Begin with an aspartate on one strand of the target. A glutamate sits two positions before it, and the starting binder reaches both acids with a single tyrosine. Around them lie greasy side chains, a histidine, a lysine and the exposed backbone of another strand. The target is an ester cyclase from Bacteroidota, and the binder is a small protein of 79 residues.

Target sequence: MIQFITGFHRAFSNISVQIHEVIGEANKVSLRKTITATHTGAFMGKAPTGKKVEMNVIEIDVLKDGRITDHWSRNDFMQVVQTL

Starting binder: SATLAKLIALVAEAAKNGDPYAAELLIELLAIAASGLDGGNVEVTIIDEISPDKYRVKVKNRKTGEEKTVEVDLSDYLQ

Co-folded model of the target and the binder:
């Protein structure tokens, strides 16, 4: 997760995060987000295209013993990559 | 709400322990709580980073269109 975030920041700039829903129960939280950014760096062998991208994310995080012990997500990032 | 407050406490503990993802999540949850808007069906957008621990955030209730801009200060939770 941290490595994906770091790689994303290297290849994309002007990052904006919209959080559409936050749902919580006990020690679990779920979020639905839209992330927008501009492709300004090399990514997966592709030179920067300058294209604006939009990635939708649904995630669930489990919090226990002072840390995030589980992170599950689905997103449309691979579809976004195909447009570059 | 009491559920949101409990989640904020759990996430803040993870952020204190150095999880950068938890710090980002904490910003998002604190913005919702500080806005006073309904936590269900809200849109949260980070507008500015004022300082490393302080952010200006817009929160919008998507059902009513009501929105507020709030400042989120992580230093109260990461000390």
């Amino acid at each position: 997760m941290i490595q994906f975030i770091t790689g994303f920041h290297r290849a994309f700039s002007n990052i904006s995060v919209q959080i559409h829903e936050v749902i919580g129960e006990a020690n679990k939280v779920s979020l639905r987000k839209t992330i927008t950014a501009t492709h300004t760096g090399a990514f997966m062998g592709k030179a920067p295209t300058g294209k604006k991208v939009e990635m939708n994310v649904i995630e669930i995080d489990v919090l226990k013993d002072g840390r995030i012990t589980d992170h599950w997500s689905r997103n449309d990032f691979m579809q976004v990559v195909q447009t570059l | 709400s009491a559920t949101l407050a409990k989640l904020i406490a759990l996430v803040a503990e993870a952020a204190k322990n150095g999880d950068p993802y938890a710090a980002e999540l904490l910003i998002e949850l604190l913005a919702i709580a500080a806005s006073g808007l309904d936590g269900g069906n809200v849109e949260v957008t980070i507008i500015d980073e004022i300082s490393p621990d302080k952010y200006r955030v817009k929160v919008k209730n998507r059902k009513t269109g009501e929105e507020k801009t709030v400042e989120v200060d992580l230093s109260d939770y990461l000390q």

The acids are the target's Asp61 and Glu59, and the tyrosine is the binder's Tyr21. Every structure and every binding effect described here comes from computer prediction; nothing was measured. Each mutant is compared with the reference, meaning the best design so far, and its substitutions are kept only if it becomes the new reference.

**Mutant L25H**

Q: Leu25 is on the binder's helix 2, where it rests against the target's Leu31. Please excuse the basic question, but what does L25H do to affinity for the target?

A: It reduces it, according to the prediction, so the reference stays as it was. His25 loses Leu31 and only grazes the target's Lys33, Glu59 and Asp61. A likely reason is polarity: histidine is a poorer match than leucine for a greasy neighbor.

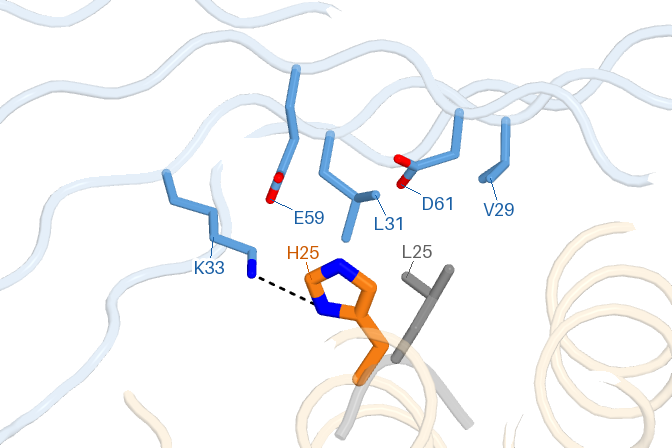
Close-up of L25H near the target's Val29, Leu31, Lys33, Glu59 and Asp61, with the old side chain gray, the new one orange and target residues blue. Here and below, any dashes link polar atoms that lie close in one sampled model; the text counts only contacts that most of the models share.

**Mutant L10D/N41L**

Q: Leu10, on helix 1, lies against the target's Asn27 and Leu63. Asn41, on strand 1, lightly touches the target's His20. With L10D/N41L, is binding to the target tightened or loosened?

A: Loosened, by the look of the prediction, and the reference is unchanged. Asp10 keeps Leu63 but loses Asn27, while Leu41 makes only light contact with Ile19 and His20 of the target. The binder's Leu7 also loses the target's Gly24. A charged aspartate probably suits Leu63 badly, though the two substitutions can't be separated here.

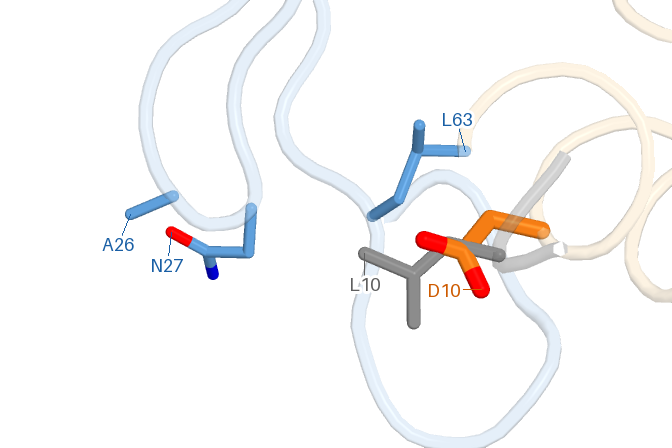
Close-up of L10D with the target's Ala26, Asn27 and Leu63.

**Mutant L7S/N41L**

Q: Leu7, on helix 1, packs against the target's Gly24 and Val29. Asn41 again starts with its light touch on the target's His20. How would you rate L7S/N41L as a modification to the binder's binding?

A: Neutral, most likely, on the computed result; the reference is kept. Ser7 holds on to Val29 but loses Gly24. Leu41 now packs more fully on His20, and the binder's Ile32 gains the target's Ile19. Perhaps these greasy contacts offset what the smaller, more polar serine gives up.

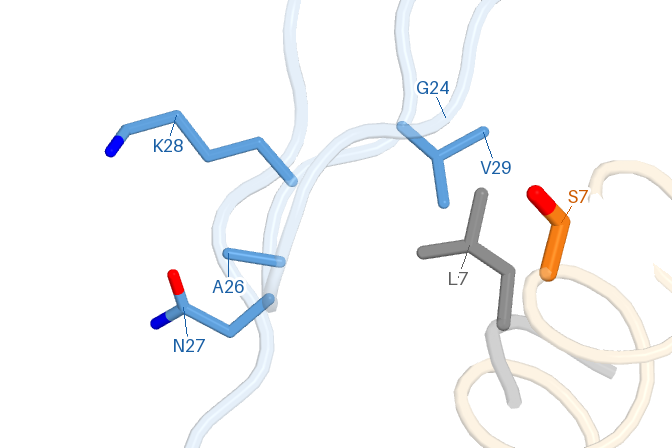
Close-up of L7S with the target's Gly24, Ala26, Asn27, Lys28 and Val29.

**Mutant Y21H**

Q: Tyr21, on helix 2, hydrogen-bonds to the target's Glu59 and Asp61. It also packs on Met1, Ile5, Asp61, Ile68 and His71 of the target. Is the Y21H variant worse at binding than the reference?

A: No, it's predicted to be better, and it becomes the new reference. His21 keeps both hydrogen bonds and its contacts with Ile68 and His71, while the packing on Met1, Ile5 and Asp61 goes. Nearby, the binder's Glu24 gains a salt bridge with the target's Lys33. Size may be the reason: histidine is smaller than tyrosine yet still meets the key neighbors.

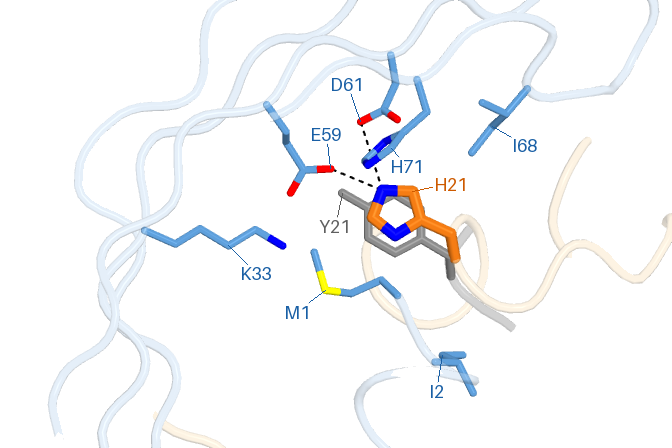
Close-up of Y21H with the target's Met1, Ile2, Lys33, Glu59, Asp61, Ile68 and His71.

**Mutant A14G/T45I**

Q: Ala14, on helix 1, sits against the target's Arg67. Thr45, on strand 1, packs on the target's Ser16 and hydrogen-bonds to it. What does A14G/T45I do to affinity for the target?

A: It reduces it sharply, according to the prediction, so the Y21H design remains the reference. The model can't place either new residue reliably, so there are no contacts to explain the drop. Glycine has no side chain to offer Arg67, which may contribute, but the effect can't be assigned to one substitution.

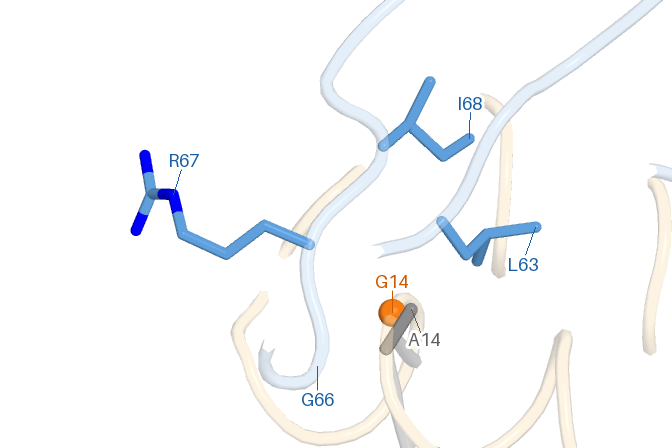
Close-up of A14G with the target's Leu63, Gly66, Arg67 and Ile68.

**Mutant L7W/L10W**

Q: Both leucines are on helix 1. Leu7 packs on the target's Gly24 and Val29, and Leu10 on its Asn27 and Leu63. With L7W/L10W, is binding tightened or loosened?

A: Seemingly neither, in the prediction, and the reference stands. Trp7 keeps its old partners, adds Leu63 and hydrogen-bonds to the backbone of the target's Ala26. Trp10 keeps Asn27 and Leu63. The binder's His21 also gains a hydrogen bond to the target's His71. The contacts don't explain why these additions bring no predicted gain.

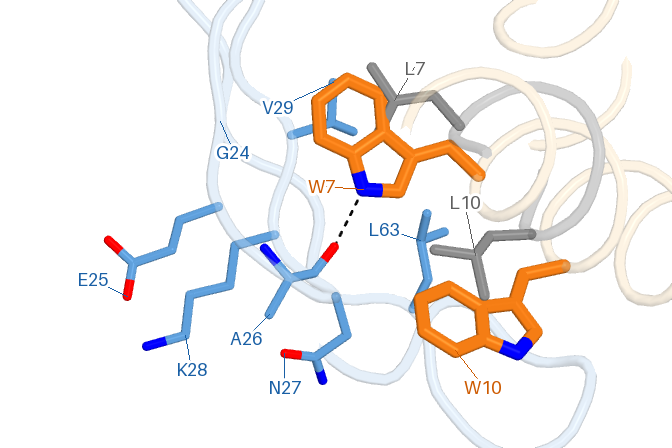
Close-up of L7W and L10W with the target's Gly24, Glu25, Ala26, Asn27, Lys28, Val29 and Leu63.

**Mutant L25F/E43R**

Q: Leu25, on helix 2, still rests on the target's Leu31. Glu43, on strand 1, packs on the target's Gln18. How would you rate L25F/E43R as a modification to the binder's binding?

A: Harmful, most likely, and by a large predicted margin; the reference is unchanged. Neither Phe25 nor Arg43 gets a dependable position in the model, so the contacts can't tell us why. Phenylalanine is bulkier than leucine, and arginine reverses glutamate's charge. Either change could be at fault.

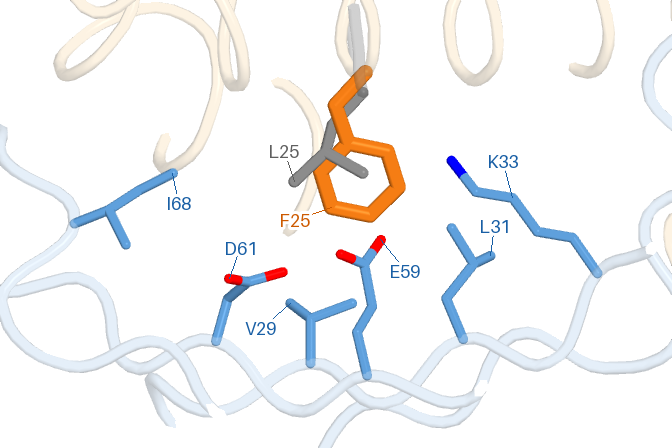
Close-up of L25F with the target's Val29, Leu31, Lys33, Glu59, Asp61 and Ile68.

**Mutant N17D**

Q: Asn17, on helix 1, uses its side chain to hydrogen-bond to the backbone of the target's Gly66. Is the N17D variant worse at binding than the reference?

A: Yes, worse, on the computed ranking, so Asn17 stays. Asp17 loses that hydrogen bond and packs on the target's Arg67 instead. The binder's Ala14 gains a backbone-to-backbone hydrogen bond with Gly66. An acid beside an arginine sounds attractive, but the opposite charge apparently doesn't repay the loss of asparagine's neutral, polar contact.

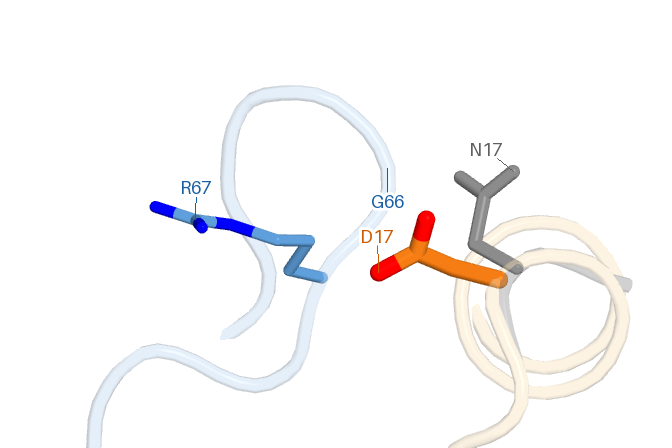
Close-up of N17D with the target's Gly66 and Arg67.

**Mutant T45V**

Q: Thr45, on strand 1, both packs on and hydrogen-bonds to the target's Ser16. What does T45V do to affinity for the target?

A: It leaves it alone, as far as the prediction shows, and the reference is kept. Val45 still packs on Ser16 but can't hydrogen-bond through its side chain. Elsewhere in the binder, Asn41 gains a backbone pairing with the target's Ile19, Glu43 a hydrogen bond to Ser16, and Arg62 a contact with Gln18. Glu24 loses its salt bridge with Lys33. Valine is close to threonine in size, which may be why the swap is tolerated.

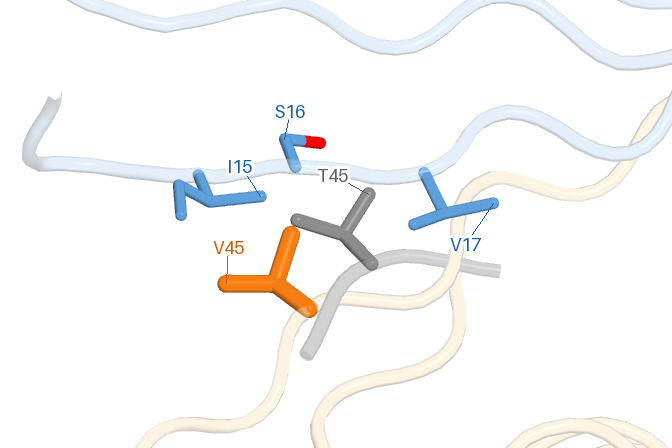
Close-up of T45V with the target's Ile15, Ser16 and Val17.

**Mutant A23F/R62M**

Q: Ala23, on helix 2, has no lasting contact with the target. Arg62, in a loop, just brushes the target's His20. With A23F/R62M, is binding tightened or loosened?

A: Tightened, by the look of the prediction, and both substitutions join the new reference. Phe23 still makes no lasting contact, whereas Met62 packs on the target's Gln18. The binder's Gly39 and Asn41 gain backbone pairings with Val22 and Ile19 of the target, while Val44 loses its packing on Ile19. Uncharged methionine may suit this spot better than arginine, but Phe23 could also contribute.

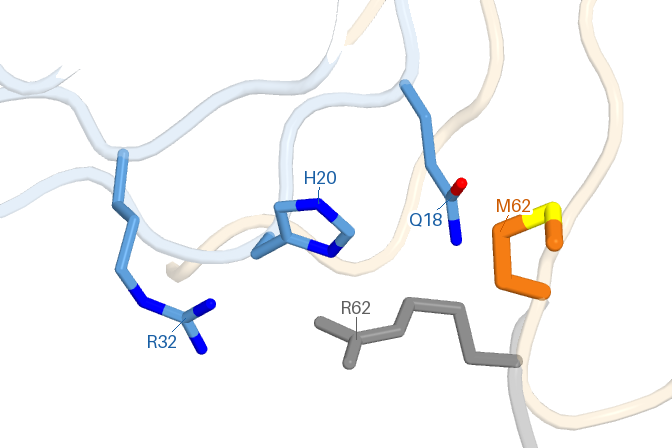
Close-up of R62M with the target's Gln18, His20 and Arg32.

**Mutant L10T/V42L**

Q: Leu10, on helix 1, packs on the target's Asn27 and Leu63. Val42, on strand 1, pairs backbone to backbone with the target's Ile19. How would you rate L10T/V42L as a modification to the binder's binding?

A: Harmful, most likely, with a large predicted loss; the reference stays. Thr10 keeps Leu63 but not Asn27, and Leu42 keeps its pairing. The binder's Gly39 and Asn41 lose backbone pairings with Val22 and His20, and Thr45 loses its hydrogen bond to Ser16. New contacts from His21 to Asp61, Asn41 to His20 and Glu43 to Ser16 don't make up for this. Threonine is smaller and more polar than leucine, a plausible part of the problem, but V42L may share the blame.

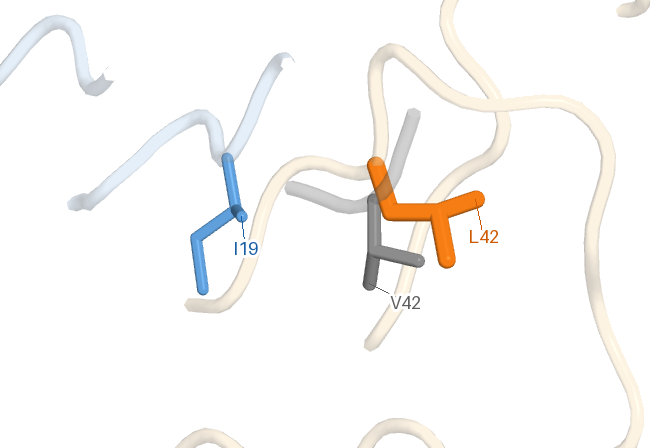
Close-up of V42L with the target's Ile19.

**Mutant H21M**

Q: In the current reference, His21 on helix 2 hydrogen-bonds to the target's Glu59 and packs on its Ile68 and His71. Is the H21M variant worse at binding than the reference?

A: No, they're predicted to be comparable, and His21 is retained. Met21 gives up the hydrogen bond but still packs on Ile68 and His71. Methionine's greasy side chain probably suits Ile68 well enough to cover the loss.

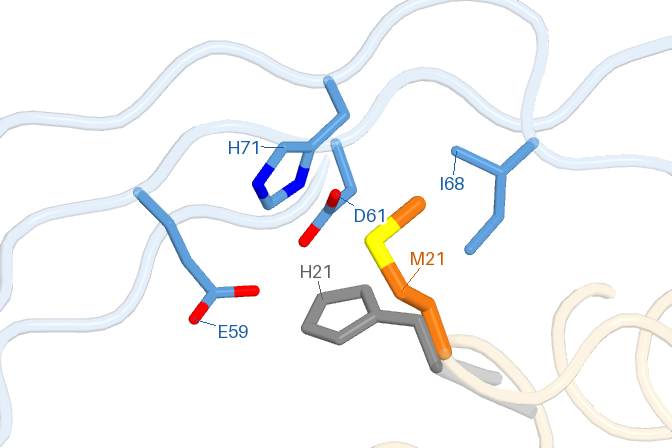
Close-up of H21M with the target's Glu59, Asp61, Ile68 and His71.

**Mutant L29Q/I32F**

Q: Both residues are on helix 2. Leu29 lightly touches the target's Val22, and Ile32 packs on its Ile19. What does L29Q/I32F do to affinity for the target?

A: It reduces it, according to the prediction, so neither substitution is kept. Gln29 makes slight contact with Val22 and Val29, and Phe32 packs on Ile19 and Val22. Elsewhere, the binder's Leu10 loses Asn27, His21 trades Ile68 for a hydrogen bond to Asp61, and Gly39 loses its pairing with Val22. Leu7 gains Asn27 and Lys28. Polar glutamine may sit poorly beside two valines, but the pair leaves this unsettled.

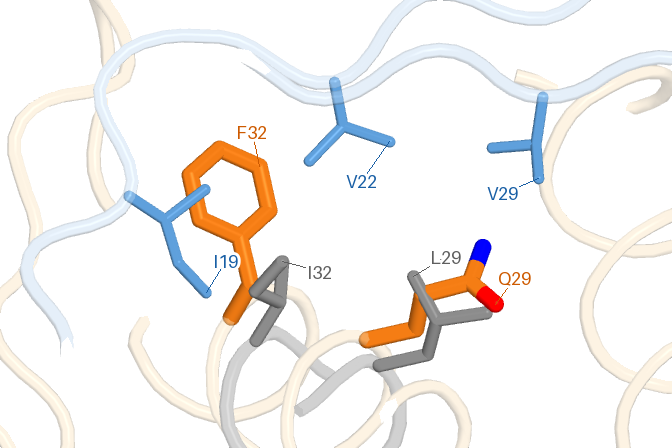
Close-up of I32F and L29Q with the target's Ile19, Val22 and Val29.

**Mutant A2L/G39N**

Q: Ala2, in the loop before helix 1, has no lasting contact with the target. Gly39, in another loop, pairs backbone to backbone with the target's Val22. With A2L/G39N, is binding tightened or loosened?

A: Tightened, by the look of the prediction, and both substitutions enter the new reference. Leu2 packs on the target's Gly24, Glu25 and Ala26 and pairs with Gly24 through its backbone. Asn39 keeps the pairing with Val22. The binder's Ser1 gains a backbone hydrogen bond to Glu25, and Glu43 gains one to Gln18, while Leu10 loses Asn27 and Leu63. Leucine's larger greasy surface may help, although G39N can't be ruled out as a contributor.

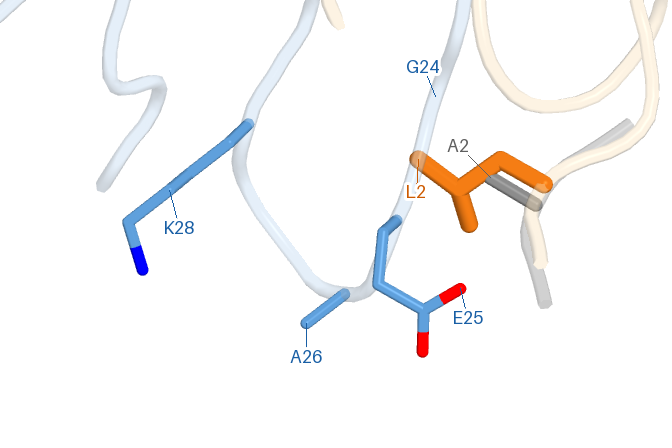
Close-up of A2L with the target's Gly24, Glu25, Ala26 and Lys28.

**Mutant E13D**

Q: Glu13, on helix 1, packs on the target's Gly66. How would you rate E13D as a modification to the binder's binding?

A: Neutral, most likely, on the computed result, and Glu13 stays. Asp13 only skims Gly66, and the binder's Leu2 loses Ala26. Aspartate is shorter but carries the same charge, which may be why so little changes.

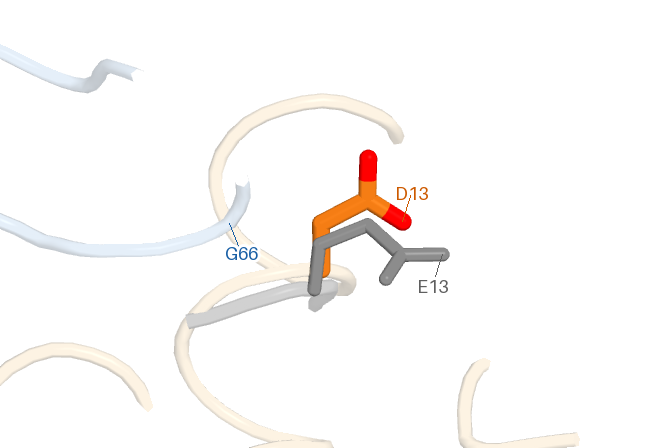
Close-up of E13D with the target's Gly66.

**Mutant E43Q**

Q: Glu43, on strand 1, packs on the target's Gln18 and hydrogen-bonds to it. Is the E43Q variant worse at binding than the reference?

A: No, they're comparable in the prediction, and the reference keeps Glu43. Gln43 still packs on Gln18 but hydrogen-bonds to Ser16 instead. The two side chains are similar in size and both polar, so the negative charge seems unnecessary here.

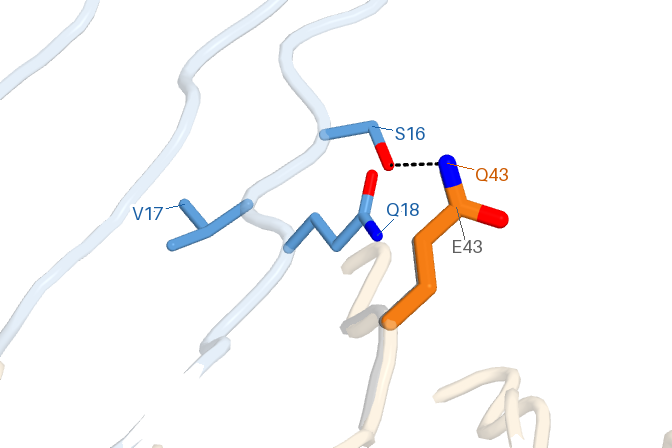
Close-up of E43Q with the target's Ser16, Val17 and Gln18.

**Mutant E24G/E28A**

Q: Both glutamates are on helix 2. Glu24 lightly touches the target's Ile5. Glu28 packs on Ile19 and Lys33 and forms a salt bridge with that lysine. What does E24G/E28A do to affinity for the target?

A: It reduces it greatly, according to the prediction, so both glutamates remain. Gly24 has no lasting contact, and Ala28 barely reaches Ile19. The binder's Leu2 loses Glu25, Ile32 loses Ile19 and Asn39 loses its pairing with Val22. Leu10 regains Leu63, and Ala14 pairs with Gly66. Losing the negative charge opposite Lys33 is the likeliest cause, though E24G may add to it.

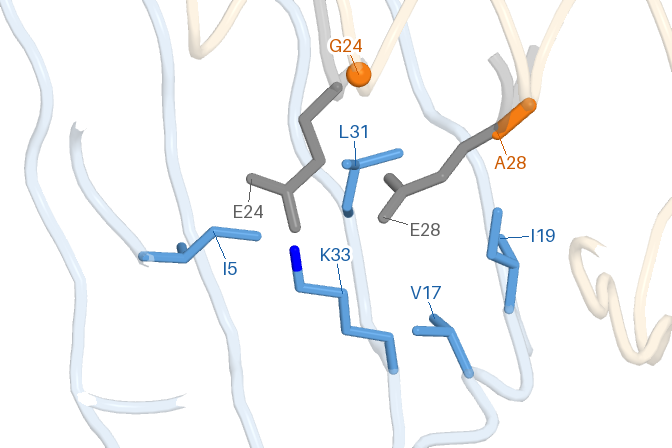
Close-up of E28A and E24G with the target's Ile5, Val17, Ile19, Leu31 and Lys33.

**The best design**

The overall best is the reference carrying Y21H, A23F, R62M, A2L and G39N. It is predicted to bind far better than the starting binder.

Final sequence: SLTLAKLIALVAEAAKNGDPHAFELLIELLAIAASGLDNGNVEVTIIDEISPDKYRVKVKNMKTGEEKTVEVDLSDYLQ

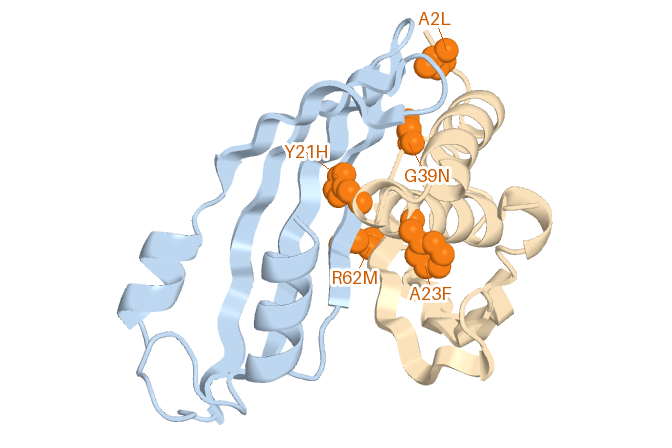
The whole final complex, with the target pale blue, the binder pale orange and the side chains that differ from the start shown as orange spheres.

**What this target wants from a binder**

The predictions favor a binder that meets three kinds of surface. Near the target's Lys33, they favor an acid: keep Glu28, whose loss alongside Glu24 is very costly. Near Leu31, they favor leucine at position 25. Histidine does worse there, and phenylalanine fails in a pair.

Beside Ile68 and His71, position 21 wants a side chain that packs without tyrosine's bulk. Histidine and methionine come out level, so the hydrogen bond to Glu59 looks optional. At Gly66, keep Asn17 for its side-chain hydrogen bond; an acid there is predicted to weaken binding.

Along the target strand from Ser16 to Val22, backbone pairing from binder residues 39 to 44 carries much of the contact. Side chains at 43 and 45 have some freedom: glutamine and valine are tolerated, while arginine and isoleucine appear only in pairs that do badly. Greasy residues at 2 and 62 appear in improved designs, each with a partner that may share the credit.

On helix 1, position 7 accepts varied side chains in the pairs tried. At position 10, avoid aspartate and threonine, with the caution that both were tested alongside another change.